User: A methionine on a helix, next to a phenylalanine, lies at the heart of this site on an SCP2 domain-containing protein from Bacillales. The binder is a nanobody, numbered sequentially rather than by an antibody scheme.

Target: MEEIKKLFTEIDGALKDNPEQVKGVQAVYQFNFHEDESTVFQLVLNGENSYTTEGKKESPDCTLTMLKEDFLAMAKGELNGTRAFMSGRLRIKGNMGLALKLQSILATYNQTKNL

Starting nanobody: EVQLVESGGGLVQPGRSLTLSCAASGFTVEDWLVGWYRQAPGKQRELVAAIFKSIIDYADSVKGRFTISRDNAKNSIYLQMNSLRPEDTALYYCAAIDVYSEDYKRYWGQGTQVTVSS

This is the structural model for those sequences.
């Protein structure tokens, strides 16, 4: 869980450093992990006011559920998010179009960090 | 009531082609995540190809040789397998995932055997 928390902290910093990539985007993403149902993370996209947080702060538009190791593998570029979805490893509840947009957004921020 | 019925398997020589078919009922192939898996003896079942809406994904070992397709009018999916190799020998399963269910309920056909041998 510590590595997961570190990644969300890095994403939060990236959103603050370079908000142009989420300009005009408003969505709440929630990340659940099969191994630890009590701990959730959210990515709240609201243009320049975007942030990540531990816990449920907003009602999610899109909830992603996966194993911790799969999340870390996707962050390292070792597991493609589309392939994870198509194999059933990544479960998506809610707006599927927002889930697809998320992969594009994170790829833009991940160019230097391999997210 | 969801059913998947595969056909088209058989014994073929290396380098030849086969087309697998999967007739679906109880759901619309256009709406669900559908695809093909295979299981060789002593191996885990692995994804071969899948299609959801306009998105298609292939296992690296079959890219360029296999093509998945969908016929919405017949509610069927197909796997065109070209340039077959002995390592493609496996029981091939049609599969569907209800991506709108809470638990991503997965449905399987009974499988069709593909054997690639001299």
């Amino acid at each position: 869980m510590e590595e997961i928390k570190k990644l969300f902290t890095e994403i939060d910093g990236a959103l603050k450093d370079n908000p142009e990539q989420v300009k005009g985007v408003q969505a709440v993403y929630q990340f659940n992990f099969h191994e630890d149902e009590s701990t959730v993370f959210q990515l709240v996209l609201n243009g320049e006011n975007s942030y990540t947080t531990e816990g449920k702060k907003e009602s999610p538009d899109c909830t992603l559920t996966m194993l911790k190791e799969d999340f870390l593998a996707m962050a390292k570029g070792e597991l493609n998010g589309t392939r994870a979805f198509m194999s059933g490893r990544l479960r998506i509840k809610g707006n599927m179009g927002l889930a697809l947009k998320l992969q594009s957004i994170l790829a833009t921020y991940n160019q230097t960090k391999n997210l | 009531e969801v059913q998947l019925v595969e056909s088209g398997g058989g014994l073929v020589q290396p380098g030849r082609s086969l087309t697998l078919s999967c007739a679906a009922s109880g759901f619309t192939v256009e709406d669900w995540l559908v695809g093909w898996y295979r299981q060789a003896p002593g191996k885990q079942r692995e994804l071969v190809a899948a299609i959801f809406k306009s998105i298609i994904d292939y296992a690296d070992s079959v890219k360029g040789r296999f093509t998945i397709s969908r016929d919405n009018a017949k509610n069927s999916i197909y796997l065109q397998m070209n340039s077959l190799r002995p390592e493609d020998t496996a029981l091939y399963y049609c599969a569907a995932i209800d991506v709108y269910s809470e638990d991503y309920k997965r449905y399987w056909g009974q499988g069709t055997q593909v054997t690639v041998s001299s």

How do they meet?

Advisor: Target Met86 and Phe85 lie against the nanobody's CDR loops, with target Arg83 nearby. All structures and binding outcomes here are computational estimates, and none has been measured. Each variant is compared with its parent, the best design so far.

User: In CDR1, Leu33 rests against target Phe85 and Met86. What does L33I do?

Advisor: The predicted effect is negative, and no reliable binding arrangement emerges. Isoleucine branches closer to the backbone, which may fit poorly among these neighbours.

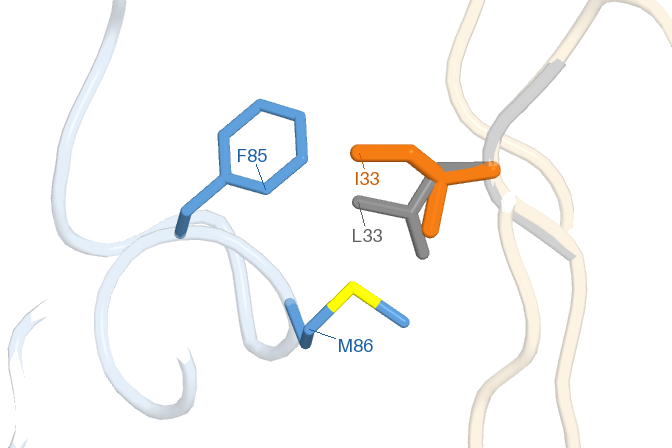
L33I is overlaid on the parent's pose, with the old side chain gray, the new one orange, and target Phe85 and Met86 blue. Here and below, any dashes link polar atoms that lie close in one sampled model; the text follows the consensus of the predictions, so the two can differ.

User: CDR2's Phe52 touches target Phe85, Met86 and Met96, while CDR3's Arg106 hydrogen-bonds to the backbone of target Ser87. What about F52M/R106N?

Advisor: It has a strongly negative predicted effect. Losing the ring, the hydrogen bond or both could be responsible.

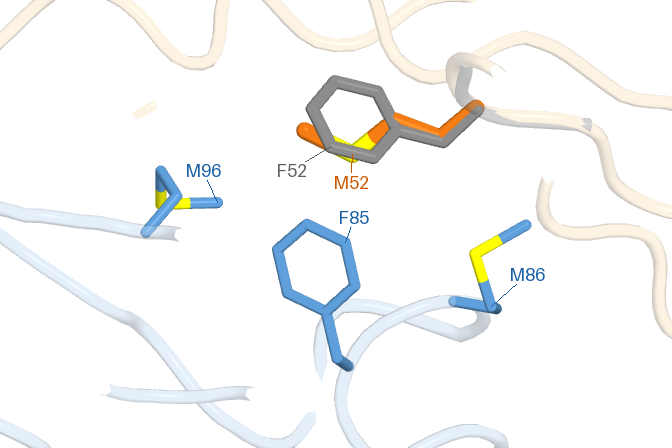
F52M is overlaid on the parent's pose beside target Phe85, Met86 and Met96.

User: And F52Y, adding a hydroxyl to that same ring?

Advisor: The predicted effect is neutral, so the parent stays. Tyr52 keeps target Phe85 and Met86 but loses Met96, and binder Glu102 loses its salt bridge to target Lys93. The ring probably preserves the essential packing.

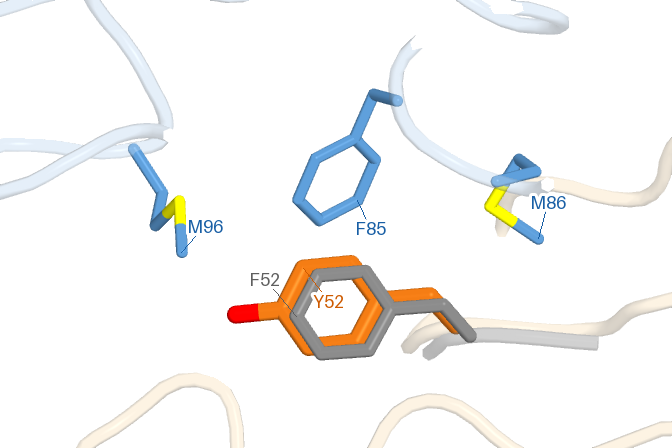
F52Y appears with target Phe85, Met86 and Met96.

User: Ile55 in CDR2 nestles against target Met86 and Leu100. How does I55Y fare?

Advisor: Its predicted effect is strongly negative, leaving the nanobody's placement uncertain. Tyrosine may be too bulky for this hydrophobic spot.

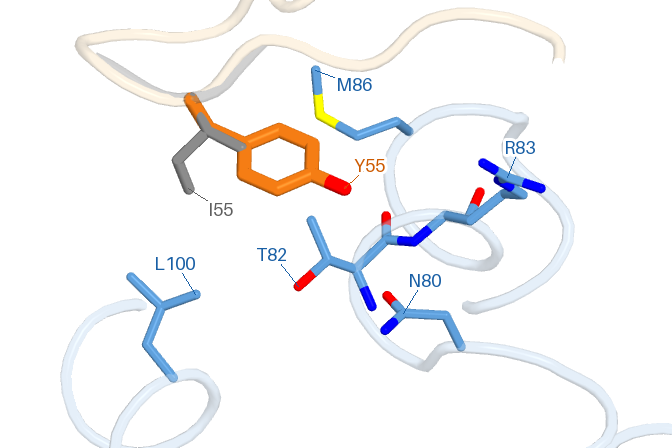
I55Y is superimposed on the parent near target Arg83, Met86 and Leu100.

User: CDR2's Asp57 touches target Met86 and forms a salt bridge with Arg83, and CDR3's Val99 touches target Phe85. What happens with D57T/V99I?

Advisor: The predicted effect is large and negative. Threonine may offer too little packing to replace the charge pair, or isoleucine may crowd its neighbours.

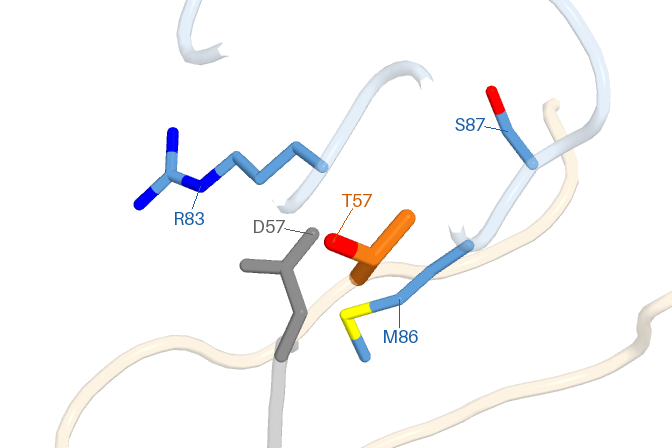
D57T appears with target Arg83, Met86 and Ser87.

User: Asp103 in CDR3 only grazes target Arg91. What about D103W?

Advisor: A strongly negative effect is predicted. So light a contact doesn't explain that, though the aspartate might support the loop's shape.

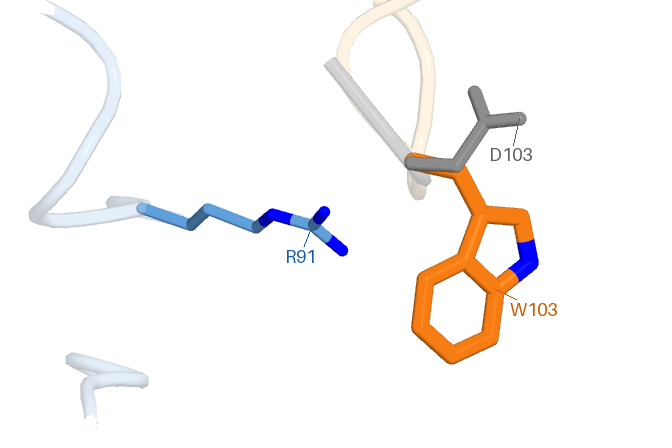
D103W is overlaid on the parent's pose beside target Arg91.

User: Ala50 in CDR2 meets target Met86. What comes of A50M?

Advisor: The predicted effect is negative, with no dependable model of the complex. The target's methionine probably needs the room that alanine leaves.

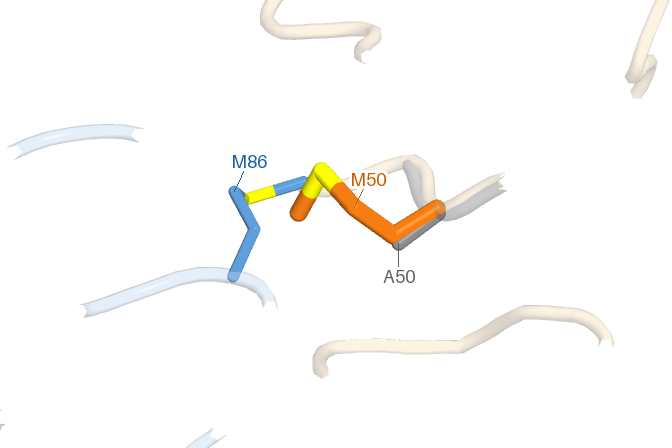
A50M is superimposed on the parent beside target Met86.

User: What if F52I replaces the ring facing target Phe85, Met86 and Met96?

Advisor: That substitution has a negative predicted effect. Isoleucine is hydrophobic too, so the ring's reach and flat face seem to matter.

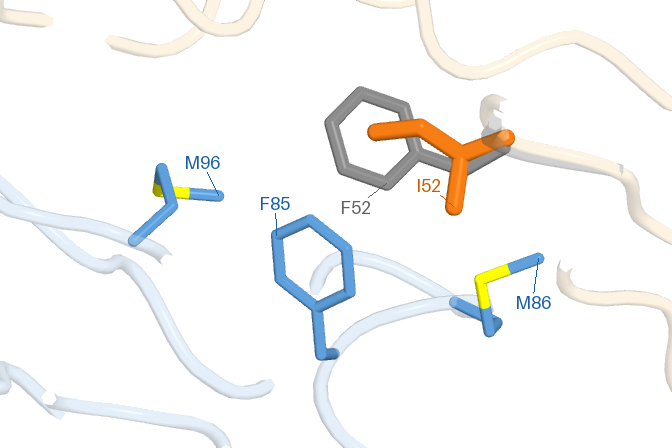
F52I is overlaid on the parent's pose among target Phe85, Met86 and Met96.

User: F52W/D57F changes both that ring and the aspartate paired with target Arg83. What follows?

Advisor: The predicted effect is roughly nil, and neither substitution is kept. Trp52 retains the old ring's partners, and Phe57 lies against target Arg83 and Met86. The arginine loses its salt bridges to binder Asp57 and Asp60, but also its proximity to the like-charged binder Lys63. Gains and losses may cancel.

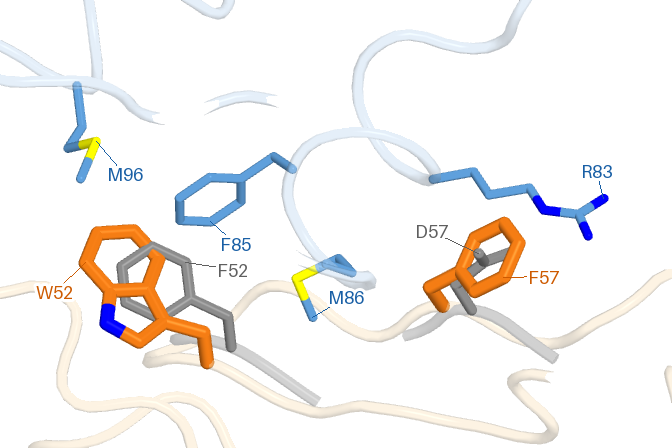
F52W/D57F appears with target Arg83, Phe85, Met86 and Met96.

User: Binder Ala50 and Phe52 both contact target Met86. How about A50I/F52M?

Advisor: Together they have a strongly negative predicted effect. Crowding and ring loss would both fit the earlier variants, but their shares can't be separated.

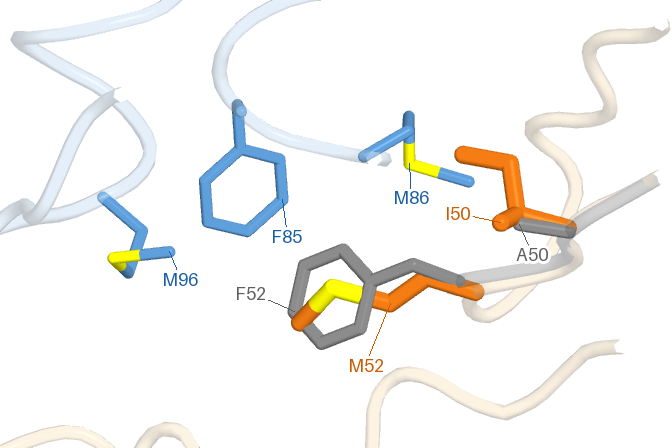
A50I/F52M is superimposed on the parent near target Phe85, Met86 and Met96.

User: What does L33D do to the leucine's contact with target Phe85 and Met86?

Advisor: The predicted effect is strongly negative, and the complex can't be modelled with confidence. Burying a charge against nonpolar side chains is probably costly.

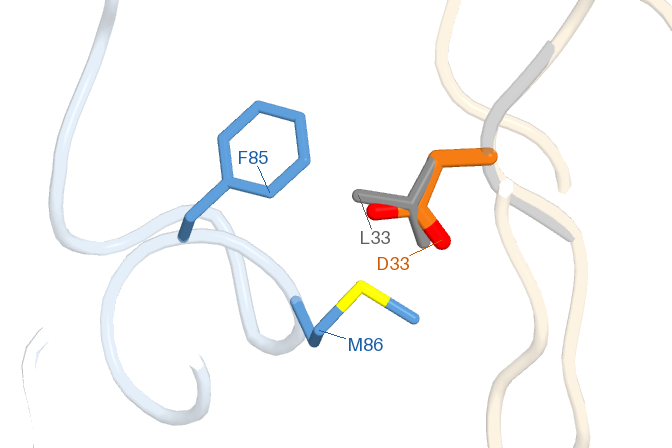
L33D is overlaid on the parent's pose beside target Phe85 and Met86.

User: Ile51 in CDR2 just brushes target Met86. And I51L?

Advisor: Essentially no change is predicted, so the parent stands. Leu51 makes no consistent target contact, and binder Lys63 no longer sits close to target Arg83. Position 51 seems peripheral to the interface.

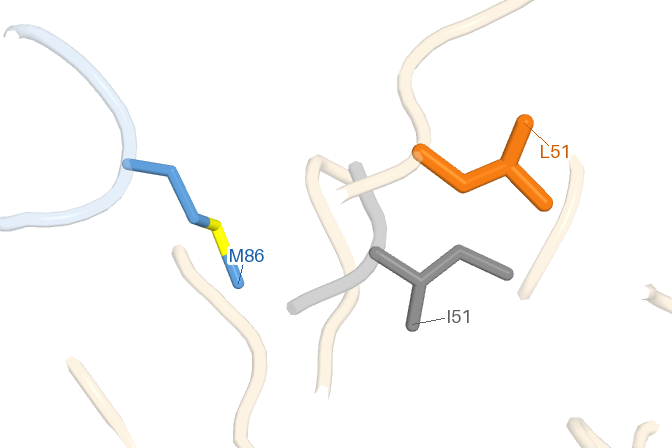
I51L appears with target Met86.

User: In CDR3, Ile97 hardly reaches target Gly88, and Glu102 pairs with target Lys93. What about I97G/E102D?

Advisor: This variant has a large negative predicted effect. Glycine may loosen the loop, or the shorter acid may sit badly.

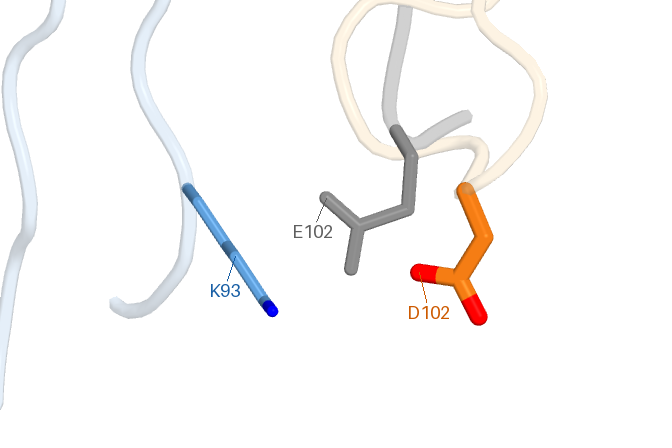
E102D is superimposed on the parent beside target Lys93.

User: CDR3's Tyr104 lies against target Phe85, Arg91 and Ile92, hydrogen-bonding to the Ile92 backbone. How does Y104V do?

Advisor: The predicted effect is strongly negative. Valine has no hydroxyl for that bond and is probably too short to span the target's helix and strand.

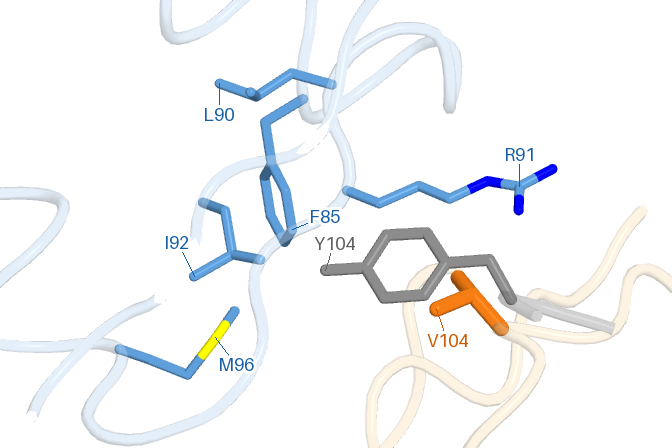
Y104V is overlaid on the parent's pose near target Phe85, Arg91 and Ile92.

User: Binder Ile55 touches target Met86 and Leu100, and Asp57 touches target Arg83 and Met86. What comes of I55L/D57G?

Advisor: The effect is predicted to be strongly negative. Glycine removes the side chain facing the arginine and leucine reshapes a hydrophobic contact, so either could be the cause.

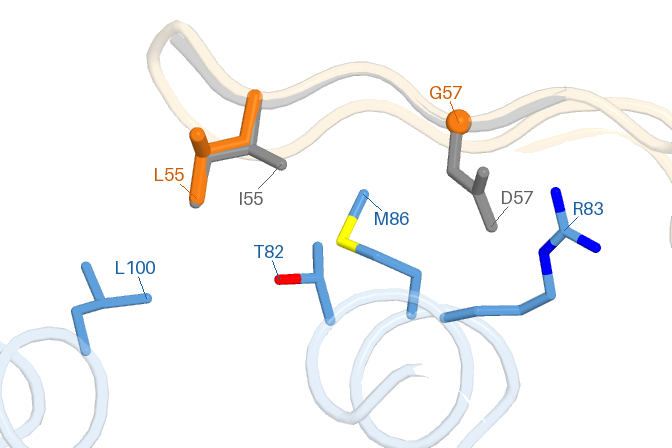
I55L/D57G is superimposed on the parent near target Thr82, Arg83, Met86 and Leu100.

User: Binder Leu33 and Phe52 share target Phe85 and Met86, with the ring also reaching Met96. What does L33I/F52Y give?

Advisor: The predicted effect is strongly positive, and this becomes the parent. Ile33 and Tyr52 touch the same target residues as their predecessors, so the contacts don't explain the gain. Since L33I alone is negative and F52Y alone neutral, the two side chains may accommodate each other around their shared patch.

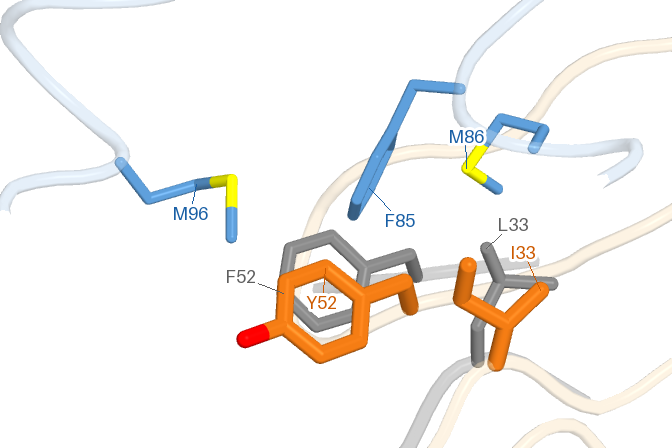
L33I/F52Y appears with target Phe85, Met86 and Met96.

User: In this parent, Asp57 still touches target Met86 and pairs with Arg83. What about D57W?

Advisor: It has a positive predicted effect and is carried forward. Trp57 lies against target Thr82 and Arg83, giving up Met86, and the salt bridges from binder positions 57 and 60 disappear. Meanwhile, framework Leu47 gains target Met86, and binder Tyr104 gains target Gly88. A broad ring against the arginine, plus this extra packing, plausibly outweighs the lost charge pairs.

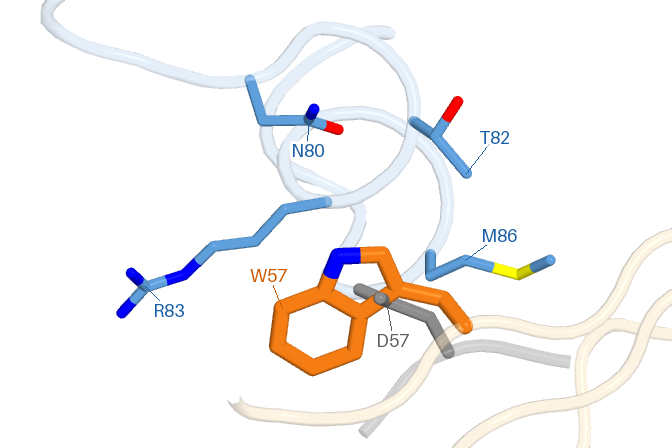
D57W appears with target Asn80, Thr82, Arg83 and Met86.

User: With Trp57 against target Thr82 and Arg83, what does W57Y do?

Advisor: The predicted effect is neutral, so tryptophan stays. Tyr57 keeps both partners, although the backbone of binder Asp103 loses a hydrogen bond to target Arg91. Either ring appears to serve.

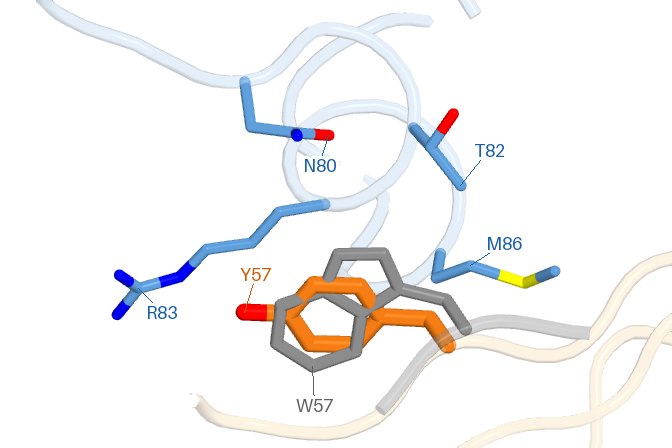
W57Y appears with target Asn80, Thr82, Arg83 and Met86.

User: And W57L/R106S, replacing that tryptophan and the arginine bonded to the backbone of target Ser87?

Advisor: A large negative effect is predicted, with no trustworthy placement. Leucine lacks an aromatic face and serine lacks arginine's reach, and either loss may matter.

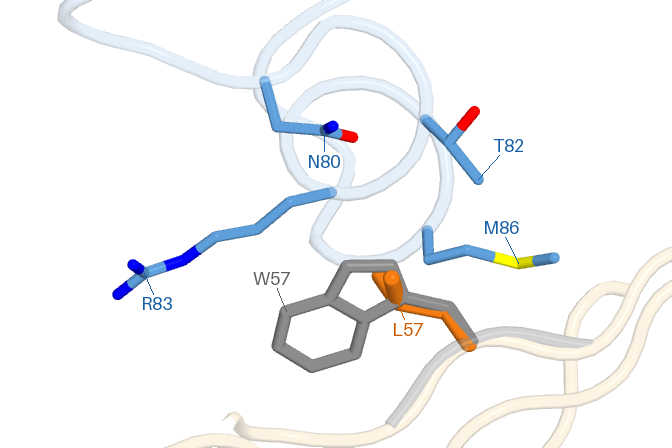
W57L is overlaid on the parent's pose near target Asn80, Thr82, Arg83 and Met86.

User: Which design is best overall?

Advisor: L33I/F52Y/D57W, whose predicted effect relative to the start is strongly positive, although confidence in its modelled interface is moderate.

Final nanobody: EVQLVESGGGLVQPGRSLTLSCAASGFTVEDWIVGWYRQAPGKQRELVAAIYKSIIWYADSVKGRFTISRDNAKNSIYLQMNSLRPEDTALYYCAAIDVYSEDYKRYWGQGTQVTVSS

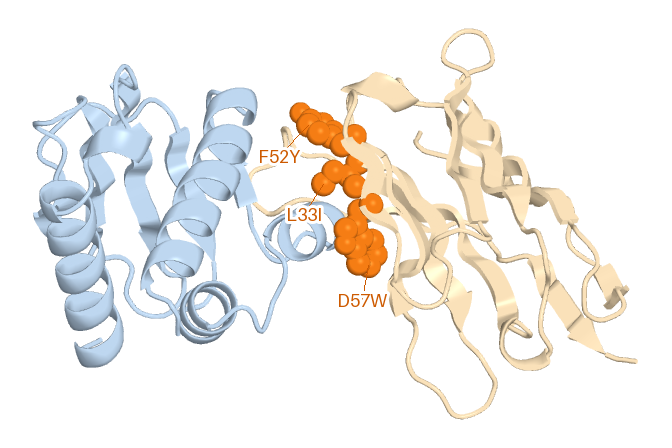
The whole final complex shows the target in pale blue and the binder in pale orange, with the substituted side chains as orange spheres.

User: What does this target want from a binder?

Advisor: The predictions favor a snug, largely nonpolar surround for target Phe85 and Met86: binder Ile33 together with Tyr52, a small Ala50, and aliphatic Leu47 and Ile55. Against target Arg83, they favor tryptophan or tyrosine at binder position 57, even at the cost of salt bridges. In CDR3, they support keeping Tyr104, with its packing and hydrogen bond, and Asp103. Binder Arg106 also bonds to the target backbone, though no variant isolates its value.

They disfavor charge at binder position 33, added bulk at 50, 55 or 103, and ring loss at 52 or 104. They also suggest testing substitutions together when they share a patch, since one that hurts alone can help in a pair.